A tryptophan in a loop marks the binding site on this target, an ATP-binding cassette domain-containing protein from Actinomycetes. Beside it lie a second tryptophan, on a strand, and a phenylalanine, and together they form an aromatic patch. The binder is a 115-residue nanobody. All structures and binding outcomes here are computed, not measured.

Target sequence: MPVELTALGHRFGSEPWLFRAMDFTFREGAVYALTGPSGSGKSTLLGILAGWIAPTEGSVVTRRDRSATWVFQNPHGVPGRSALDHVALPRLARGAAPDVADEEARHLLDRFALGHVASREFRALSGGEAQRLMLARAIASDPEILLIDEPTAQLDPTTGDTVNAVIGELSRDDTVVIVATHDTRTRDACSAVLDLGRFSPQVEE

Starting nanobody: QLQLVESGGGLVQAGGSMRLSCAASRNIDFYIVGWHRQAPGKQRELVAKILGGETSYADSVKGRFTISRDNTKNTVYLQMNSLKVEDTAVYYCAALASGLDGTYWGQGTQVTVSS

A model of the two together, with the target as the first chain:
């Protein structure tokens, strides 16, 4: 099921519009790069898609039971819980048997090159390890809409390539995937681009 | 599953102060928690948020409002000082965790600022 934006616009108070008159459709089976200059409203649009921010005008239309999972740029987890526990949690919450949830979580950790830290507590992870862990947890939730904010911003190039490869593979799922990014390698791993610069209104004085 | 209950709203004179509370049904230390408000006829807006020790505020409330948390009570507070009539709204607490499904919302508490 698609996510449809109709005449979508947003600004904070009386400030200039971040974007306006946005008509766009995000479809399953594609991974969208959300691009544009710093301050163009990429994270704001993710917040609108997640239902956290009400748009100033226009609408977002989805299937009414559709859920969104939002991965922030900065990772935050439960400090005393293991990396494995973080990734197993979404499956356990849906009633998976503990051994099944753990096995699926181990496979996801391996896809993100985190197998070696499976038993490590979140507080002991590097920033880059924690960032990748949040992505693995989001994928484990099997989301209908996946919103990812700057997934490689704090990663070295080799680790970023690992993340970008996993993101690109998400185009094979029934998930609508939207990735806010400044990283051209992340953009190139996506299957489509929405440039917010196209919807920045001209200033009328 | 996660439940949020706002309290502390009511009527206050312009220039006055008020403290809102958002009590969570369980530990929310790794959740982003935000205070949103919706004035009559207006869209809901994010006023303040806290994640770990990091806070941020809408420009309209900077310097007047302070968000804080009490980890021992699973409660997040919004201290509102120098209140203006424009601050009149229903205030909602919301929480979400990165990489987990869904945003949890409270039922809201009315704040009315009289001139």
């Amino acid at each position: 099921m698609p996510v449809e934006l109709t005449a979508l616009g947003h600004r904070f108070g009386s400030e200039p519009w971040l974007f306006r008159a946005m008509d766009f459709t995000f479809r399953e089976g594609a991974v969208y790069a959300l691009t544009g200059p710093s301050g163009s409203g990429k994270s704001t649009l993710l917040g609108i898609l997640a239902g956290w921010i009400a748009p100033t005008e226009g609408s977002v239309v989805t299937r009414r039971d559709r859920s969104a999972t939002w991965v922030f740029q900065n990772p935050h987890g439960v400090p005393g819980r293991s990396a494995l526990d973080h990734v197993a949690l979404p499956r356990l919450a849906r009633g998976a048997a503990p051994d099944v949830a753990d096995e699926e979580a181990r496979h996801l950790l391996d896809r993100f090159a985190l197998g070696h830290v499976a038993s490590r507590e979140f507080r002991a992870l590097s920033g880059g390890e924690a960032q990748r862990l949040m992505l693995a947890r989001a994928i484990a939730s099997d989301p209908e809409i996946l919103l990812i904010d700057e997934p490689t911003a704090q990663l070295d190039p080799t680790t970023g390539d690992t993340v970008n490869a996993v993101i690109g593979e998400l185009s094979r799922d029934d998930t609508v995937v939207i990735v806010a990014t400044h990283d051209t390698r992340t953009r190139d791993a996506c299957s489509a681009v929405l440039d917010l610069g196209r919807f920045s209104p001209q200033v009328e004085e | 599953q996660l439940q949020l209950v706002e309290s502390g709203g009511g009527l206050v004179q312009a220039g006055g102060s008020m403290r809102l509370s958002c009590a969570a049904s369980r530990n929310i230390d790794f959740y982003i928690v935000g205070w949103h408000r919706q004035a009559p006829g207006k869209q809901r807006e994010l006023v303040a948020k806290i994640l770990g020790g990091e806070t941020s505020y809408a420009d309209s409330v900077k310097g007047r409002f302070t968000i804080s948390r009490d980890n021992t009570k699973n409660t997040v507070y919004l201290q509102m000082n120098s209140l203006k009539v424009e601050d009149t709204a229903v205030y909602y607490c919301a929480a979400l965790a990165s990489g987990l499904d869904g945003t949890y919302w409270g039922q809201g508490t009315q704040v009315t600022v009289s001139s």

Numbering is sequential along each chain and follows no antibody scheme. At the start, the loop tryptophan, target W52, is surrounded by binder I32, H36, L46, A94, L96 and T103, while CDR3 also reaches target W70, F72 and R137. Each trial makes one substitution in the working design, the best so far, and is compared with it.

In trial 1, given G99S, predicted binding drops sharply. Binder G99, in CDR3, forms a backbone-to-backbone hydrogen bond with target W70, and with serine there the nanobody cannot be placed reliably. Such a close approach may leave no room for even a small side chain.

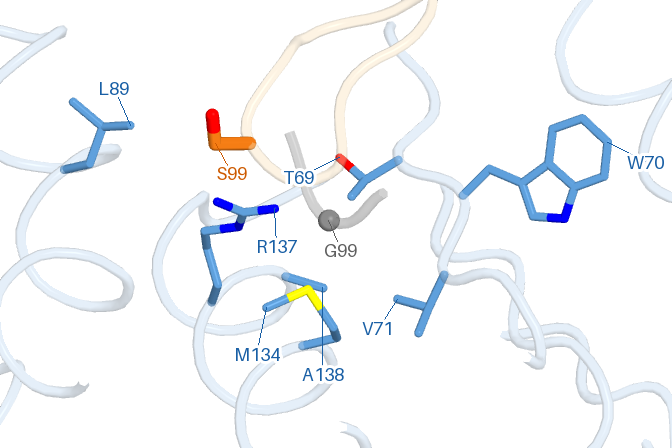
G99S laid onto the earlier design's pose, with the old residue gray, the new one orange and target residues, including W70, V71 and R137, blue. Dashes in these pictures mark polar contacts in a single prediction; the text follows the consensus of the predictions, so the two can differ.

In trial 2, the F30L variant's computed affinity improves over the working design. Both side chains at this CDR1 position rest against target G77 and V78. Leucine may fit that loop more comfortably, though the unchanged contacts do not explain the gain. F30L is carried forward.

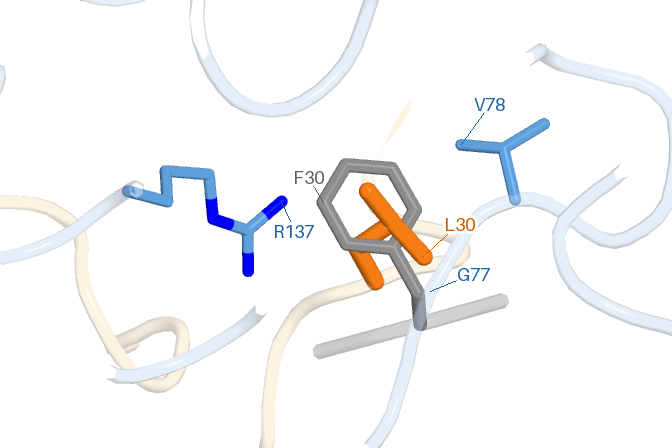
F30L beside target G77, V78 and R137.

For L100R, trial 3, modelled binding deteriorates severely. In the working design, binder L100 lies against target L89, whereas the arginine variant has no dependable binding geometry. A long, charged side chain is probably a poor partner for that hydrophobic surface.

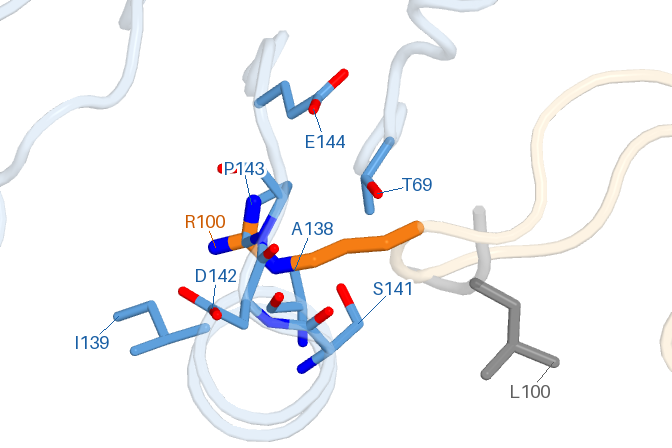
L100R laid onto the earlier design's pose, near target A138, S141 and D142.

Trial 4, I32R, leaves predicted affinity about where it was. Binder I32, in CDR1, touches target W52 and F72. Arginine keeps both and reaches W70, while binder Q43 meets target T56. The cost of placing a charge among the rings may cancel the extra contact, and I32 stays.

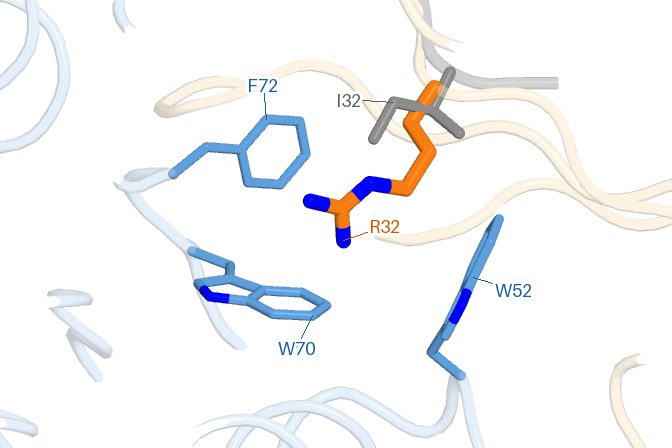
I32R among target W52, W70 and F72.

Given A95Y in trial 5, binding is expected to fall steeply. Binder A95 only grazes target W52, and the tyrosine variant yields no trustworthy complex. So slight a contact explains little, but the large ring may disturb the base of CDR3.

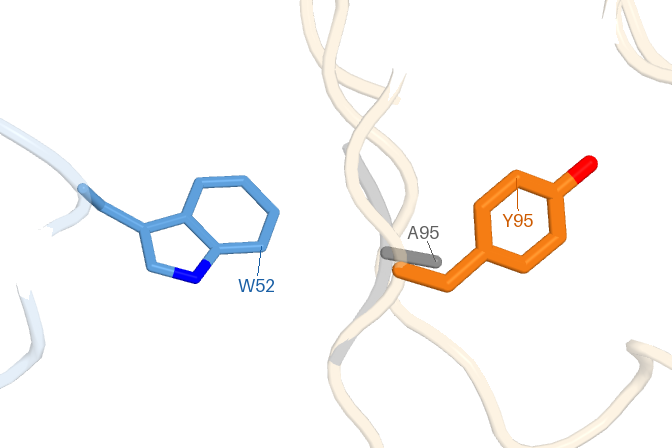
A95Y next to target W52.

In trial 6, the G99N variant's computed affinity declines far below the working design's. Where glycine bonded to the backbone of target W70, asparagine leaves the docking uncertain. Its amide can form hydrogen bonds, but that apparently cannot make up for the added bulk.

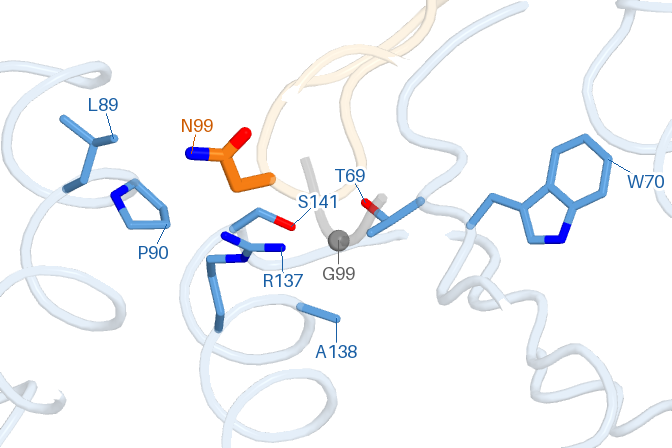
G99N with target W70, L89 and R137.

For I32F, trial 7, predicted binding worsens greatly. Isoleucine's packing against target W52 and F72 gives way to a complex that cannot be modelled with confidence. An aromatic patch might seem to invite another ring, but this position tolerates the longer, flexible arginine, so the likely problem is phenylalanine's rigid width.

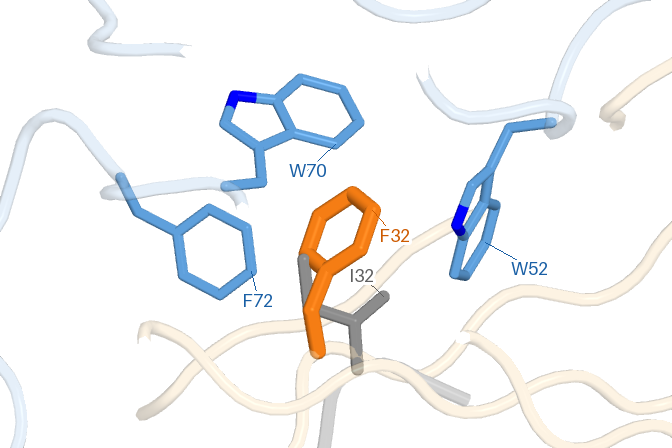
I32F facing target W52, W70 and F72.

Trial 8, D101G, improves predicted affinity. Binder D101, in CDR3, forms a salt bridge with target R94, whereas glycine merely brushes target A68 and T69. Its neighbour, binder G102, however, gains a backbone-to-backbone hydrogen bond with target A68. A more flexible loop can plausibly settle along the target strand, which seems to be worth more than the salt bridge. D101G is carried forward.

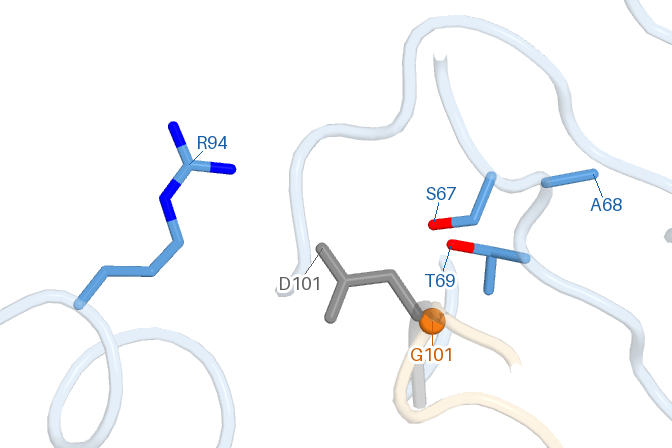
D101G with target A68, T69 and R94.

Given the reversal L30F in trial 9, modelled binding stays about level. Either residue covers target G77 and V78, although binder R44 loses its packing against target A54. Leucine's earlier advantage may therefore depend on the rest of the sequence. The working design keeps L30.

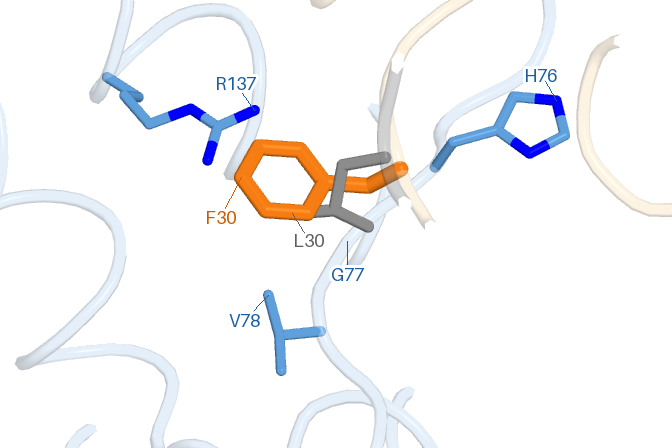
L30F beside target H76, G77 and V78.

In trial 10, the S98I variant's computed affinity declines. Binder S98, in CDR3, sits against target F72 and hydrogen-bonds to that residue's backbone, while its own backbone bonds to target R137. Isoleucine only skims target W70, F72 and R137. The bonds from binder G99 to target W70 and binder R44 to target G51 also go, as does binder L51's contact with F72. Trading a small hydroxyl for a branched hydrocarbon seems to loosen the surrounding interface.

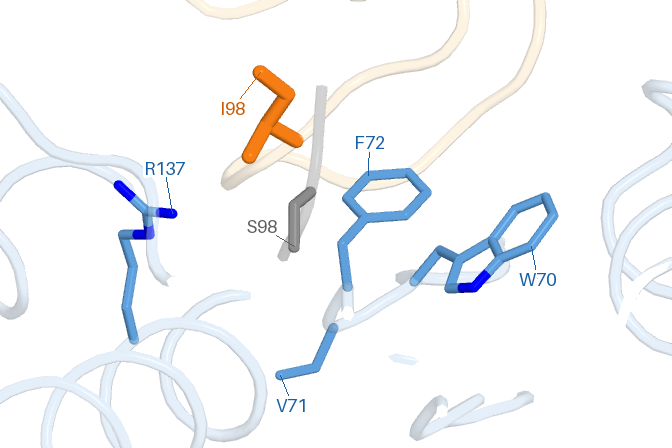
S98I near target W70, F72 and R137.

For L96A, trial 11, binding is predicted to weaken. Binder L96 spans target W52, W70 and F72, but alanine falls short of F72. Binder R44 also lets go of target G51 and A54. New hydrogen bonds, from binder D29 to target H76 and binder Q43 to target T56, apparently do not repay these losses.

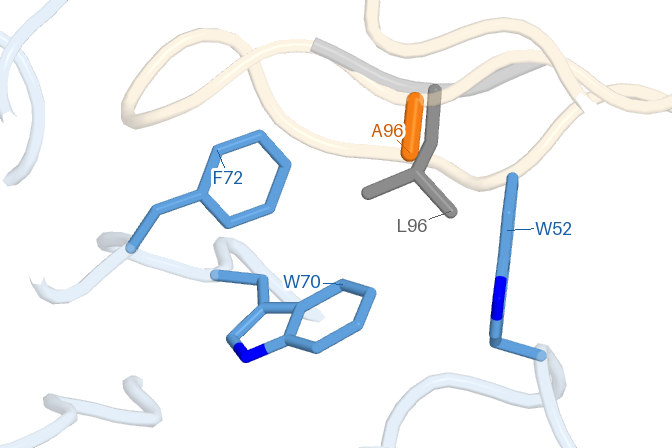
L96A with target W52, W70 and F72.

Trial 12, I32M, raises expected affinity above the working design's. Methionine keeps isoleucine's contacts with target W52 and F72 and adds W70, although binder L100 parts from target L89. It probably succeeds by offering arginine's flexible reach without the charge, and hydrophobic surface without phenylalanine's stiff ring. I32M is carried forward.

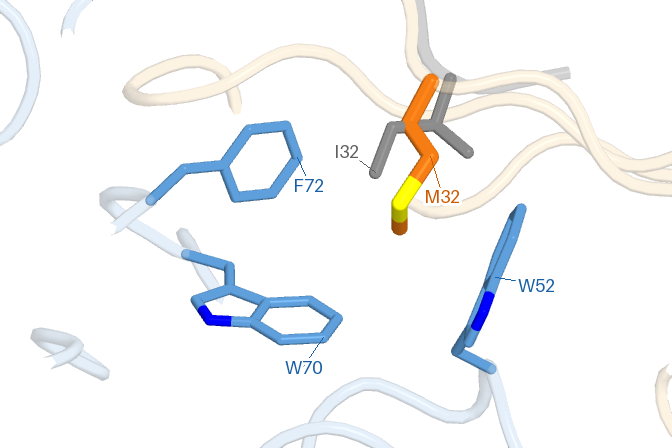
I32M among target W52, W70 and F72.

Given G99L in trial 13, predicted binding drops heavily. Leucine finds target L89 and P90, and binder L100 finds target A93, but the backbone bond to target W70 disappears. Binder M32 loses W70 too, and binder R44 and S98 lose their bonds to target G51 and F72, respectively. The loop appears to shift to house the side chain, at the expense of better contacts.

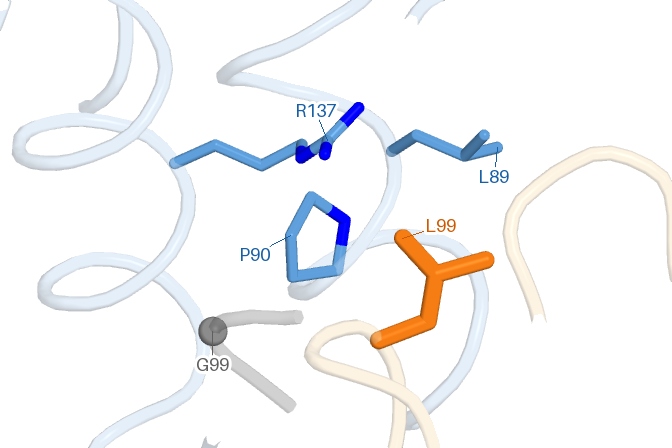
G99L near target L89, P90 and R137, with the old binder laid onto the new pose.

In trial 14, the G102M variant's computed affinity falls far below the working design's. Glycine's backbone bond to target A68 is replaced by glancing contact with target A93 and R94. Binder S98 gains a bond to the backbone of target W70, but binder L100 leaves target R137. As at position 99, a side chain probably keeps the two backbones apart.

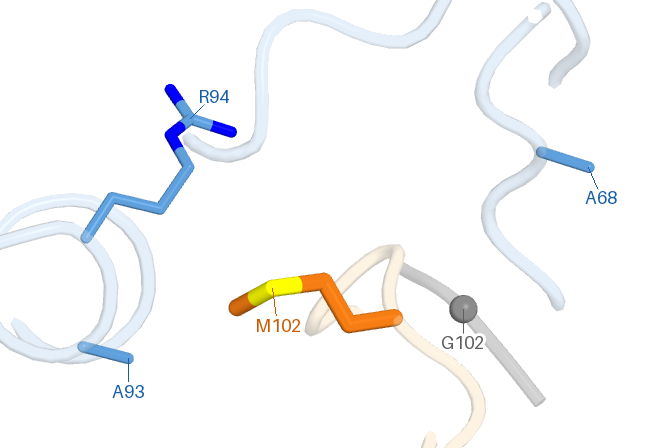
G102M with target A68, A93 and R94.

For G52D, trial 15, modelled binding is essentially unchanged. Binder G52, in CDR2, has no consistent partner, while aspartate leans on target H76. The new contact may only offset the cost of partly removing water from a charge. G52 stays.

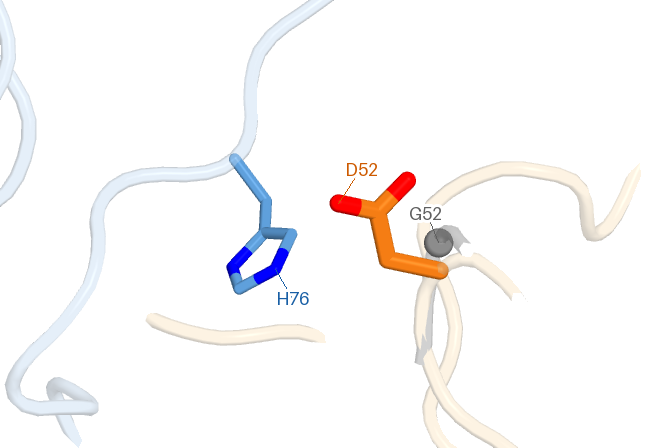
G52D beside target H76.

Trial 16, G99P, lowers predicted affinity. Proline nestles against target L89 and R137, but it has no backbone NH, and the bond to target W70 is lost. Binder S98 trades its bonds to target F72 and R137 for one to W70, and binder R44 releases target G51. Binder E54 gains a bond to target N74 and binder L100 meets target A93, seemingly too little to compensate. The contacts do not clearly explain why proline costs less than the other replacements for G99.

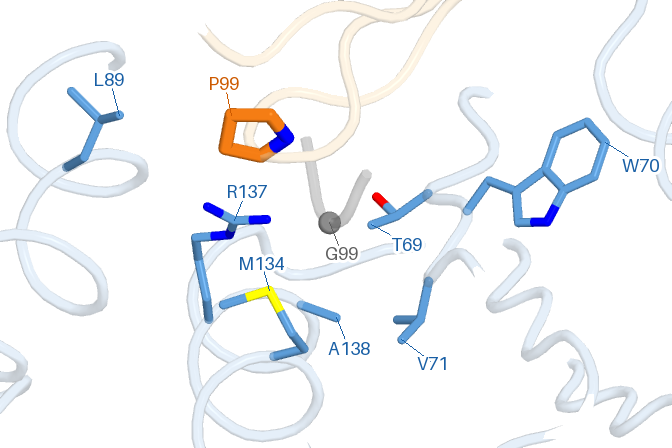
G99P with target W70, L89 and R137.

The best design overall carries F30L, I32M and D101G. It is predicted to bind far better than the start, and its interface is modelled with confidence.

Final nanobody: QLQLVESGGGLVQAGGSMRLSCAASRNIDLYMVGWHRQAPGKQRELVAKILGGETSYADSVKGRFTISRDNTKNTVYLQMNSLKVEDTAVYYCAALASGLGGTYWGQGTQVTVSS

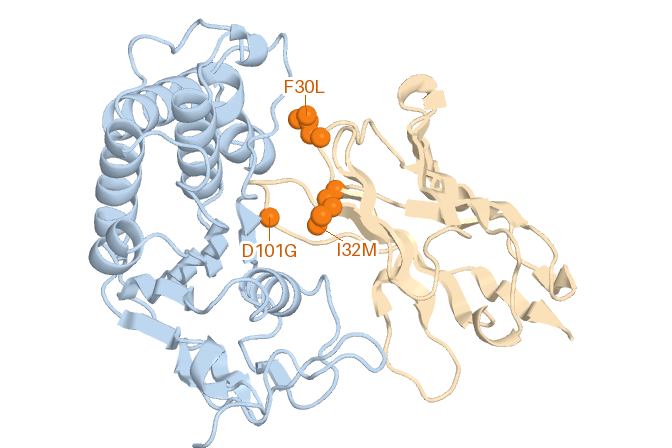
The whole final complex, with the target pale blue, the binder pale orange and the side chains that differ from the start as orange spheres.

The predictions favor a binder that covers target W52, W70 and F72 with pliable hydrophobic side chains: methionine at binder position 32 and leucine at 96. Binder H36, L46, A94 and T103 complete the enclosure of W52, though no trial tests them. Leucine suits position 100, and at position 30 it does at least as well as phenylalanine against target G77 and V78.

They also favor a CDR3 that lies close along the target's backbone, with serine at 98 bonding to target F72, glycines at 99 and 102 bonding to target W70 and A68, and another glycine at 101. The things to avoid are side chains at 99, bulk at 95, 98 or 102, a rigid ring at 32, a shortened side chain at 96 and arginine at 100. On this target, new side-chain contacts are not expected to pay for losing those backbone hydrogen bonds.